The target was an HRDC domain-containing protein from Thermodesulfobacteriota, and the sequence used may represent just one domain of it.

Target sequence: MTIQFKFFQIPITQAAESETELNTFLRSVRVLTIHKEFVNQGENSLWCLAVEYMPQAGEKDFKKGENRNKTDYREILSQEDFALFVKLRDWRKQAASLEAVPVYTIFTNEQLAAIAQKRTATLSDLKTINGVGESRVGKYGDVILKIVGMEKTAETGAQA

Starting nanobody (VHH) sequence: QVQLVESGGGLVRPGGSLRLSCAASGSISIFGRVGWYRQAPGKQRELVARIILGVITNYADSVKGRFTISRDNAKNAVYLQMNSLKPEDTAVYYCNAGIDDRPDYNYWGQGTQVTVSS

Co-folded model of the target and the binder:
Amino acid sequence: MTIQFKFFQIPITQAAESETELNTFLRSVRVLTIHKEFVNQGENSLWCLAVEYMPQAGEKDFKKGENRNKTDYREILSQEDFALFVKLRDWRKQAASLEAVPVYTIFTNEQLAAIAQKRTATLSDLKTINGVGESRVGKYGDVILKIVGMEKTAETGAQA
Amino acid sequence: QVQLVESGGGLVRPGGSLRLSCAASGSISIFGRVGWYRQAPGKQRELVARIILGVITNYADSVKGRFTISRDNAKNAVYLQMNSLKPEDTAVYYCNAGIDDRPDYNYWGQGTQVTVSS
Repeated sequence: MTIQFKFFQIPITQAAESETELNTFLRSVRVLTIHKEFVNQGENSLWCLAVEYMPQAGEKDFKKGENRNKTDYREILSQEDFALFVKLRDWRKQAASLEAVPVYTIFTNEQLAAIAQKRTATLSDLKTINGVGESRVGKYGDVILKIVGMEKTAETGAQA
Repeated sequence: QVQLVESGGGLVRPGGSLRLSCAASGSISIFGRVGWYRQAPGKQRELVARIILGVITNYADSVKGRFTISRDNAKNAVYLQMNSLKPEDTAVYYCNAGIDDRPDYNYWGQGTQVTVSS
């Protein structure tokens, strides 16, 4: 199936109803990417969302190696970077469970791997990760930086 | 709906060089990973090189030091520079782009033939 797009407009004055419609749709499809733009027009301000998705028709069972070109980050990342990547994935799993959302709506594996390799130390560094914008930096940035900072401390201690 | 188009394949003598290009009909930045695979006759398709979010690179052992993957943001394209080519590099080379967490969000090009022959 081809990639599909659905567009939402979430007015600041009617956000709750539009949010319910958006979230119902997100649960019904396989979301690829959500592009969002704030359009500032005073009381007519709104969020414009373009949801890239796959229809849920005929999803194959991809367990047990069906995803053959999936990235094995243990083979790609250094041992230290992979340890951080695993901690970030563990955090992501917990956050996704609490918010009842798929893990990739928080960060993709690729984004977490890039965070681990770059050892992003500032909110500005997080924004340089492709696909990571103000909303996710604002929501998750401090936790990410804490996890990265804790891992750097452990690595420095092990060096001694 | 994203279409990936490879170019730059051809016939080259051993020791020669080729540069493969992969261009996307949409923005390639929506993918977490982009890479090159190859398939020789009678063999399984194998990873050659991969770039993740523009900074993490991953190469097959058989091509390390000879091949370089790169990205040109201005041209929305990914390249594979292949140097010191050997007859065993003969294969169809495929561009691939995807996101690990979305297996059905995984696109392949049609392939470009690379033949290394004296």

The site on the target combined helical residues, including Tyr73, Ile76, Arg92, Tyr104 and much of the stretch from Asn109 to Lys118, with loop residues such as Asn69 to Thr71, Ile129 and Asn130. Numbering is sequential along each chain and follows no antibody scheme. All structures and outcomes described here are model-based predictions, and none has been tested experimentally.

Each variant was built on the best design so far, called the reference, and compared with it. The first carried p.Asp104Asn, which removed a negative charge from the binder's CDR3. The starting nanobody could not be placed reliably on the target, so Asp104 had no assignable partners. Set against the reference, the variant was predicted to bind more weakly. It also lacked a dependable pose, leaving no contacts to explain the difference.

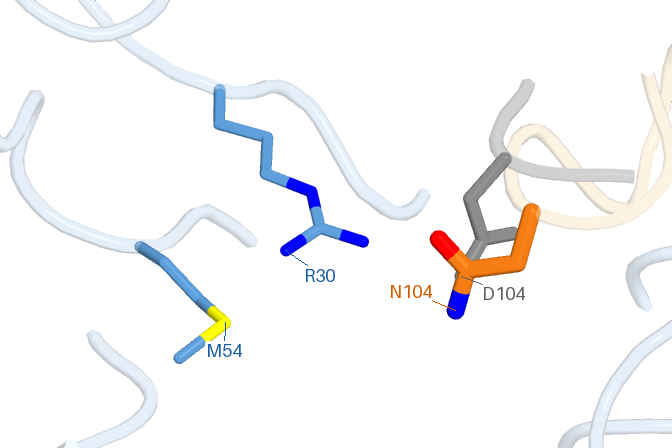
Close-up of p.Asp104Asn, with the old side chain in gray, the new one in orange and target Arg30 and Met54 in blue. Here and below, any dashes link polar atoms that lie close in one sampled model; only those that persist from model to model count as bonds in the text.

The substitution p.Gly54Asn gave a side chain to a CDR2 glycine that likewise had no assignable partners. Predicted binding to the target was improved, and the variant became the reference. The nanobody now adopted a defined pose, yet Asn54 made no consistent contact with the target. Replacing a flexible glycine may have restricted the loop's shape, but the contacts did not account for the gain.

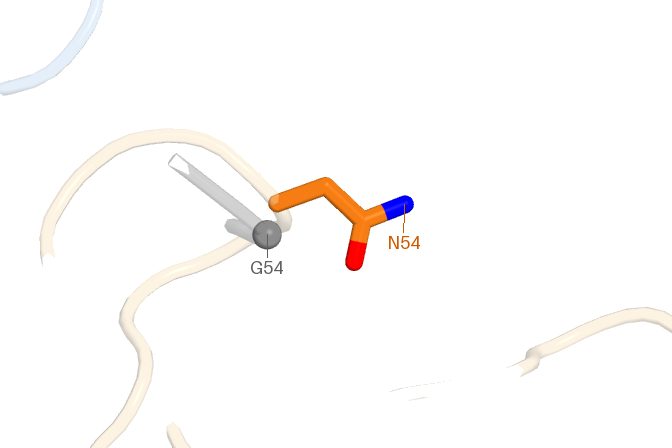
Close-up of p.Gly54Asn, with no target residue near enough to be drawn.

Three substitutions came together in p.Arg50Tyr + p.Ile56Val + p.Asp101Thr. In CDR2, Arg50 had rested against target Thr71, and Ile56 against target Ala113 and Gln117. In CDR3, Asp101 had formed a salt bridge with target Arg92 and packed against target Tyr104 and Asn109. It had also hydrogen-bonded to the backbone of Asn109 and, through its own backbone, to target Arg30, while lying near the like charge of target Glu110.

Computed binding strength was far lower than for the reference, and no reliable pose remained. Each substitution had altered a contacting residue, so the loss could not be assigned to any one of them.

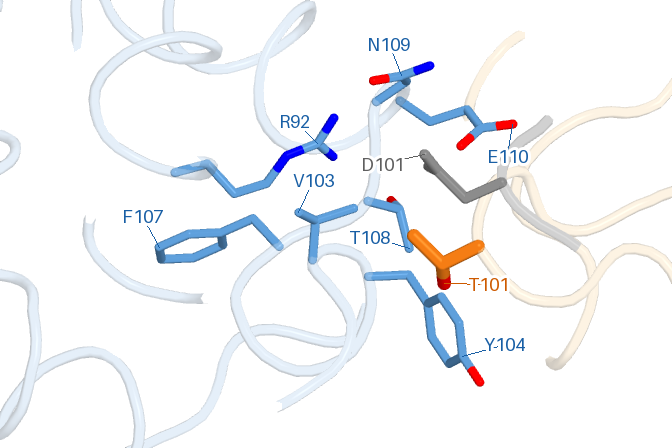
The p.Asp101Thr substitution laid onto the earlier design's pose, with target residues including Arg92, Tyr104, Asn109 and Glu110.

The variant p.Asp101Ile changed that CDR3 position alone, replacing the partner of target Arg92 and Asn109 with a branched hydrocarbon. Against the target, this form was predicted to perform far worse than the reference, and it could not be positioned with confidence. Isoleucine's side chain can form neither a salt bridge nor a hydrogen bond, and those losses probably outweighed any relief of repulsion from target Glu110.

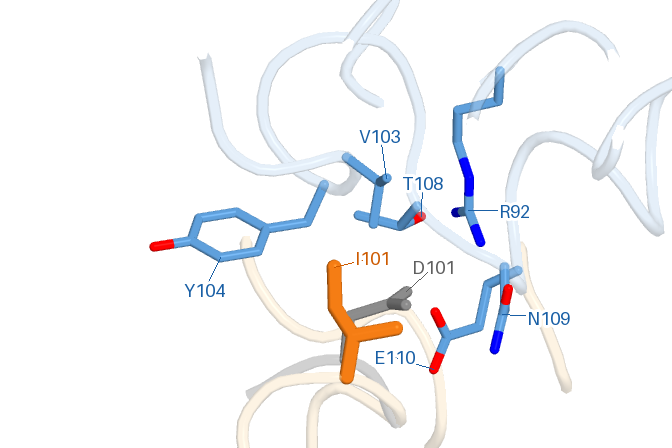
The p.Asp101Ile substitution laid onto the earlier design's pose, near target Arg92, Tyr104, Asn109 and Glu110.

With p.Asp101Val, a smaller branched residue, closer to aspartate in size, took the same place beside target Arg92 and Asn109. The prediction amounted to a large setback, again without a trustworthy pose. Since the smaller side chain did not help, the likelier problem was the loss of the polar bonds that held this arrangement together.

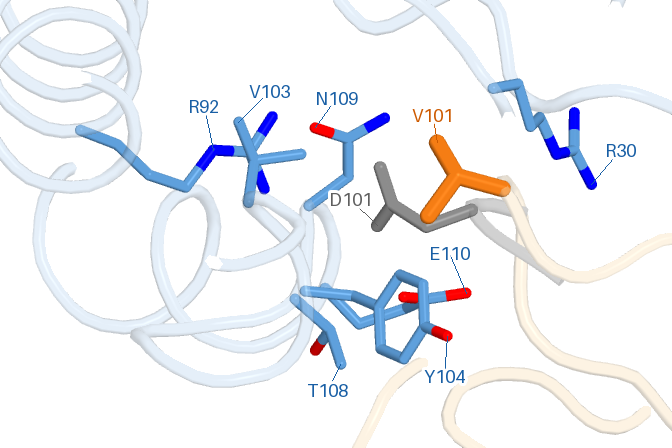
The p.Asp101Val substitution laid onto the earlier design's pose, near target Arg30, Arg92, Tyr104 and Asn109.

In CDR2, p.Ile52Val removed one carbon from a side chain that had lain against target Tyr73 and Glu110. Compared with the reference, the variant was expected to bind much more weakly. Its placement became uncertain, so no new contacts could be read. Packing depends on close fit, and the full length of isoleucine may have been needed to reach the target's tyrosine.

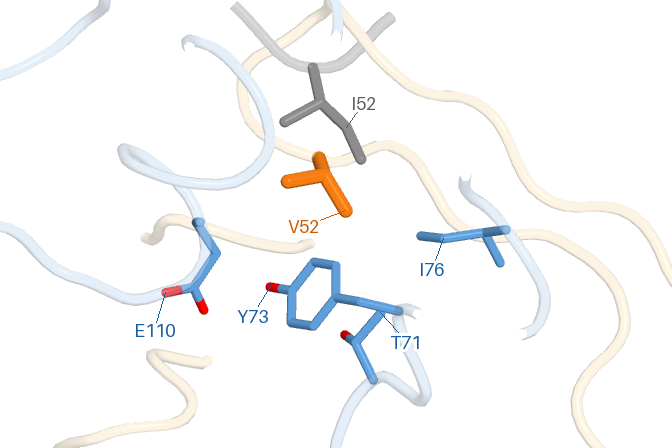
Close-up of p.Ile52Val with target Thr71, Tyr73, Ile76 and Glu110.

The substitution p.Ser29Asp added a negative charge to CDR1, where the backbone of Ser29 had hydrogen-bonded to target Asn130. Modelled binding was essentially preserved, and the reference stayed as it was. The pose shifted, but Asp29 made the same bond. A contact made through the main chain often tolerates a new side chain, which plausibly applied here.

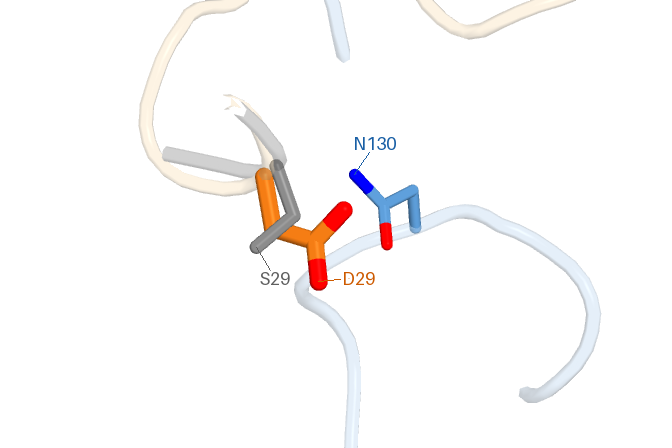
Close-up of p.Ser29Asp beside target Asn130, with the old binder laid onto the new pose.

That substitution reappeared in p.Ser29Asp + p.Leu53Val + p.Asp101Tyr. Binder Ser29 had bonded to target Asn130, Leu53 in CDR2 had touched target Glu110 and Gln111, and binder Asp101 had engaged target Arg92, Tyr104 and Asn109. Predicted binding strength was higher than for the reference, and all three substitutions were carried forward.

The nanobody sat differently. Its Asp29 had no lasting contact, its Val53 packed against target Glu110 and Ile129, and its Tyr101 lay against target Lys70 while forming a backbone-to-backbone hydrogen bond with target Asn69. Binder Arg33 gained a salt bridge with target Glu110, and binder Asn54 now bonded to the backbone of target Thr128 and Asn130, although binder Asn96 lost its bond to target Asn69. The new contacts may have compensated for giving up the bridge to Arg92, but this variant could not show which substitution was responsible.

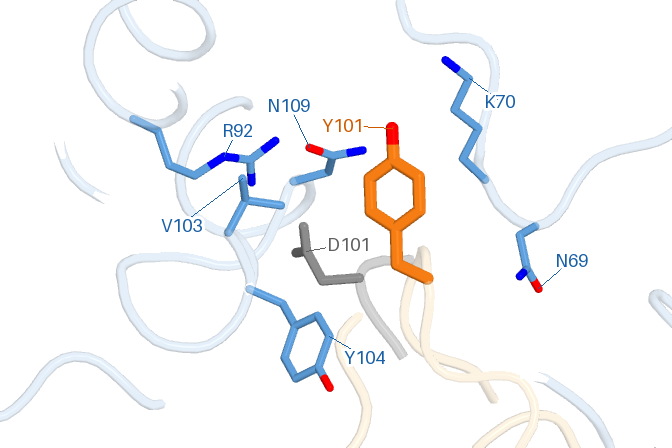
Close-up of p.Asp101Tyr with target Asn69, Lys70, Arg92, Tyr104 and Asn109, the old binder laid onto the new pose.

Next, p.Val53Lys put a long, positively charged side chain where valine had met target Glu110 and Ile129. This form performed far worse than the reference in the prediction and had no credible pose. A nearby glutamate might seem to invite lysine, but the position had so far held leucine or valine. It probably favored nonpolar packing, and partly burying a charge there would have been costly.

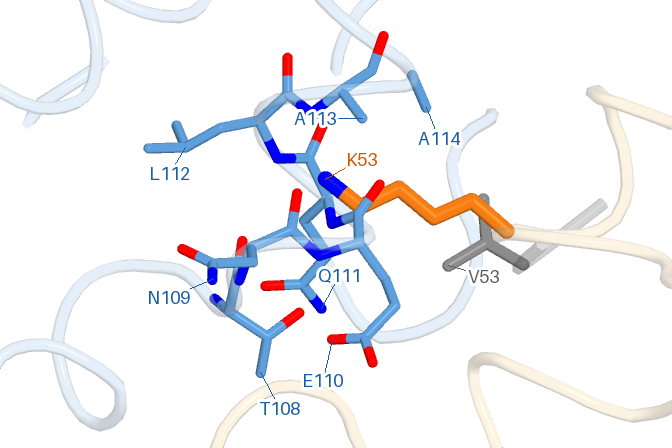
The p.Val53Lys substitution laid onto the earlier design's pose, with target residues Thr108 through Ala114.

The variant p.Ile56Leu kept the size and nonpolar character of the CDR2 residue touching target Ala113 and Gln117, but moved its branch point. The computed result was a large setback, with no well-defined placement on the target. Isoleucine branches next to the backbone and leucine one carbon farther out, so the fit against this helix apparently depended on shape as well as hydrophobicity.

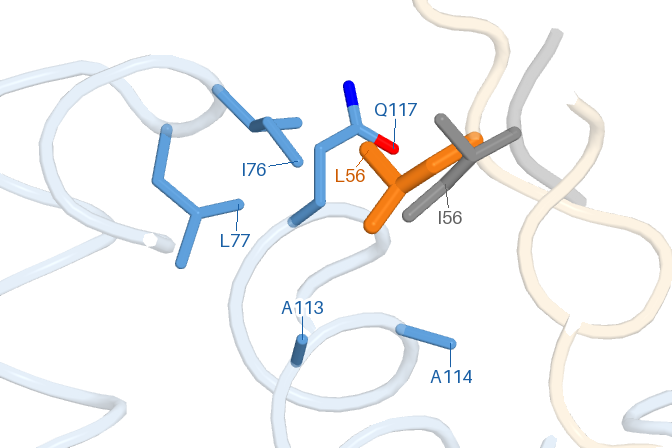
Close-up of p.Ile56Leu with target Ile76, Leu77, Ala113, Ala114 and Gln117.

With p.Asn54Asp, an amide became a carboxylate of nearly the same shape. Binder Asn54 had hydrogen-bonded to the backbone of target Thr128 and Asn130 and to the Asn130 side chain, while packing against target Ile129 and Asn130. Relative to the reference, the variant was predicted to bind far more weakly, and its pose was no longer reliable. Asparagine can donate hydrogen bonds to backbone carbonyls, whereas charged aspartate can only accept them, which likely made it a poor partner for this stretch.

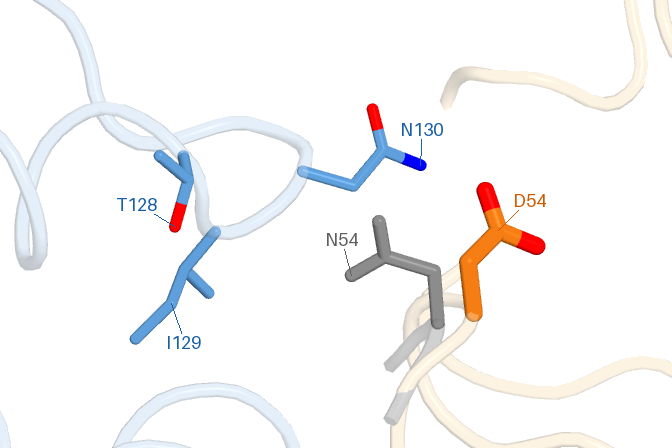
Close-up of p.Asn54Asp with target Thr128, Ile129 and Asn130.

The substitution p.Tyr101Asp returned the original residue to CDR3, removing the tyrosine that had contacted target Asn69 and Lys70. Predicted binding was improved, and this variant became the reference.

The pose shifted, and Asp101 recovered its salt bridge with target Arg92, its packing against target Tyr104 and Asn109, and its bond to the Asn109 backbone. These apparently outweighed its closeness to target Glu110, the loss of binder Arg33's bridge to that glutamate, and the loss of binder Asp100's contacts with Asn109. The earlier three-part gain therefore seemed not to have required tyrosine. Because p.Ser29Asp alone had been neutral, p.Leu53Val was a plausible contributor, although it was never tried by itself.

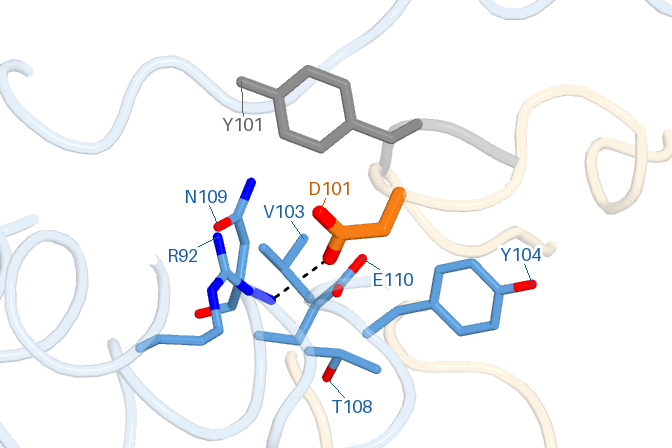
Close-up of p.Tyr101Asp with target Arg92, Tyr104, Asn109 and Glu110, the old binder laid onto the new pose.

In CDR1, p.Gly32Ser added a small polar side chain where glycine had only grazed target Glu110. Modelled binding strength was lower than for the reference. Yet in the shifted pose, Ser32 hydrogen-bonded to target Thr108 and packed against target Glu110, and binder Arg33 regained its salt bridge. These contacts did not explain the decline, though glycine may have allowed a loop shape or a close approach that serine hindered.

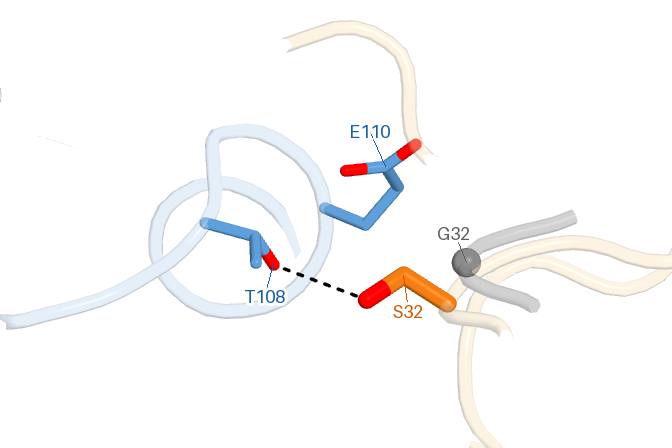
Close-up of p.Gly32Ser with target Thr108 and Glu110.

The variant p.Arg102Ile exchanged a flexible, charged CDR3 residue that had leaned on target Tyr104 for a compact nonpolar one. Against the target, this form was predicted to perform better than the reference, and it was carried forward. Ile102 kept the contact with Tyr104, and as the pose adjusted, binder Arg50 gained packing against target Thr71 and binder Asn106 a hydrogen bond to target Asn69. Isoleucine may have covered the aromatic ring at a lower cost in flexibility, though the contacts gained elsewhere could also have mattered.

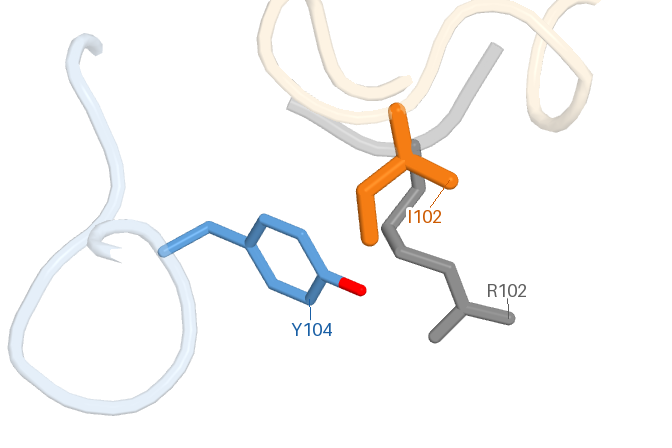
Close-up of p.Arg102Ile beside target Tyr104, with the old binder laid onto the new pose.

With p.Asp101Met, an unbranched nonpolar side chain replaced the aspartate that had bridged to target Arg92, touched target Tyr104 and bonded to both backbone and side chain of target Asn109. In sum, the prediction was a large setback.

The nanobody moved, and Met101 made only a backbone-to-backbone bond with target Asn69. Binder Arg33 gained bonds to target Asn69 and Glu110, and binder Ile52 reached target Ile76, but binder Tyr37, Arg50 and Asn58 lost their packing against target Asn69, Thr71 and Ile76, respectively. Like tyrosine, methionine ended up at Asn69, suggesting that aspartate was what held CDR3 in the more favorable arrangement beside Arg92.

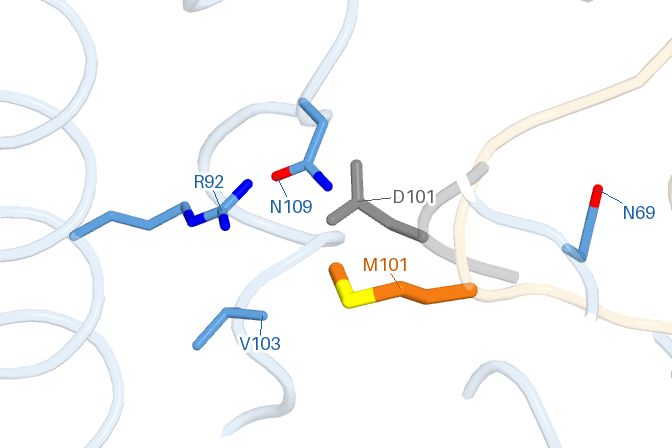
Close-up of p.Asp101Met with target Asn69, Arg92, Val103 and Asn109, the old binder laid onto the new pose.

The substitution p.Tyr107Arg placed a positive charge in CDR3, where tyrosine had made only glancing contact with target Lys60. Beside the reference, the variant was expected to bind much more weakly, and it had no dependable pose. So slight a contact hardly explained so large an effect. Repulsion from Lys60 was one possibility, and loss of the ring's support for the CDR3 loop was another.

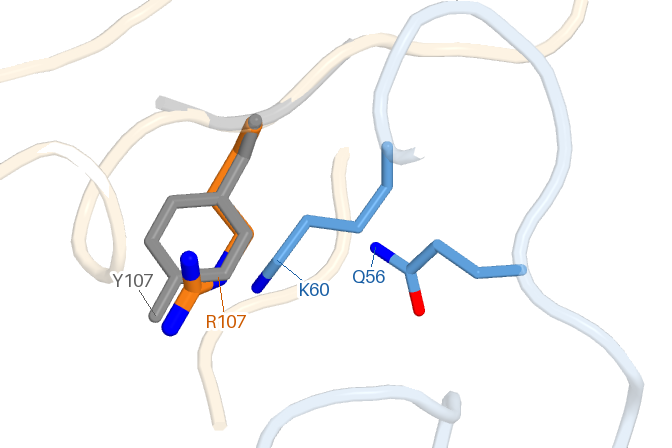
The p.Tyr107Arg substitution laid onto the earlier design's pose, with target Gln56 and Lys60.

The best design overall differed from the start by p.Ser29Asp + p.Leu53Val + p.Gly54Asn + p.Arg102Ile. It was predicted to bind far better than the starting nanobody, with moderate confidence in its modelled interface.

Final sequence: QVQLVESGGGLVRPGGSLRLSCAASGSIDIFGRVGWYRQAPGKQRELVARIIVNVITNYADSVKGRFTISRDNAKNAVYLQMNSLKPEDTAVYYCNAGIDDIPDYNYWGQGTQVTVSS

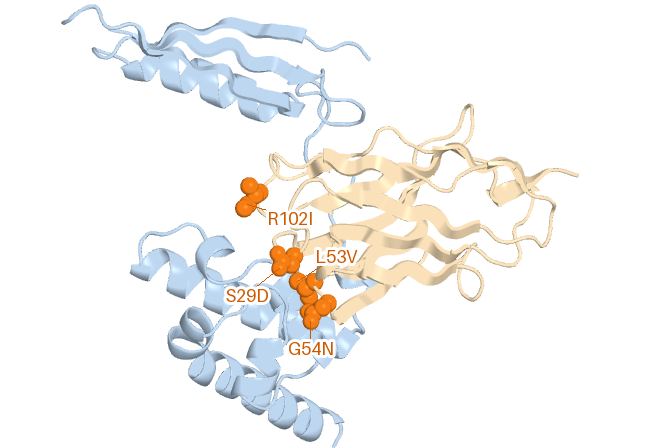
The whole final complex, with the target in pale blue, the binder in pale orange and the side chains that differ from the start as orange spheres.

The predictions favored a binder that held this target mainly through CDR2 and CDR3. In CDR2, they preferred closely fitted nonpolar side chains: Ile52 against target Tyr73 and Glu110, Val53 against target Glu110, Gln111 and Ile129, and Ile56 against target Ala113 and Gln117. Beside these, they favored a neutral hydrogen-bond donor, Asn54, facing the backbone of target Thr128 and Asn130. In CDR3, they preferred the short carboxylate of Asp101 for target Arg92 and Asn109, followed by nonpolar Ile102 on target Tyr104. Binder Tyr37, Asn96, Asn106 and Trp108 also gathered around target Asn69, although these positions were never varied.

Binder position 29 tolerated either serine or aspartate, while Gly32 and Tyr107 fared better than the replacements tried. The changes to avoid, as far as these predictions went, were shortening Ile52, moving the branch of Ile56, putting lysine at 53 or aspartate at 54, and trading Asp101 for a nonpolar or aromatic residue.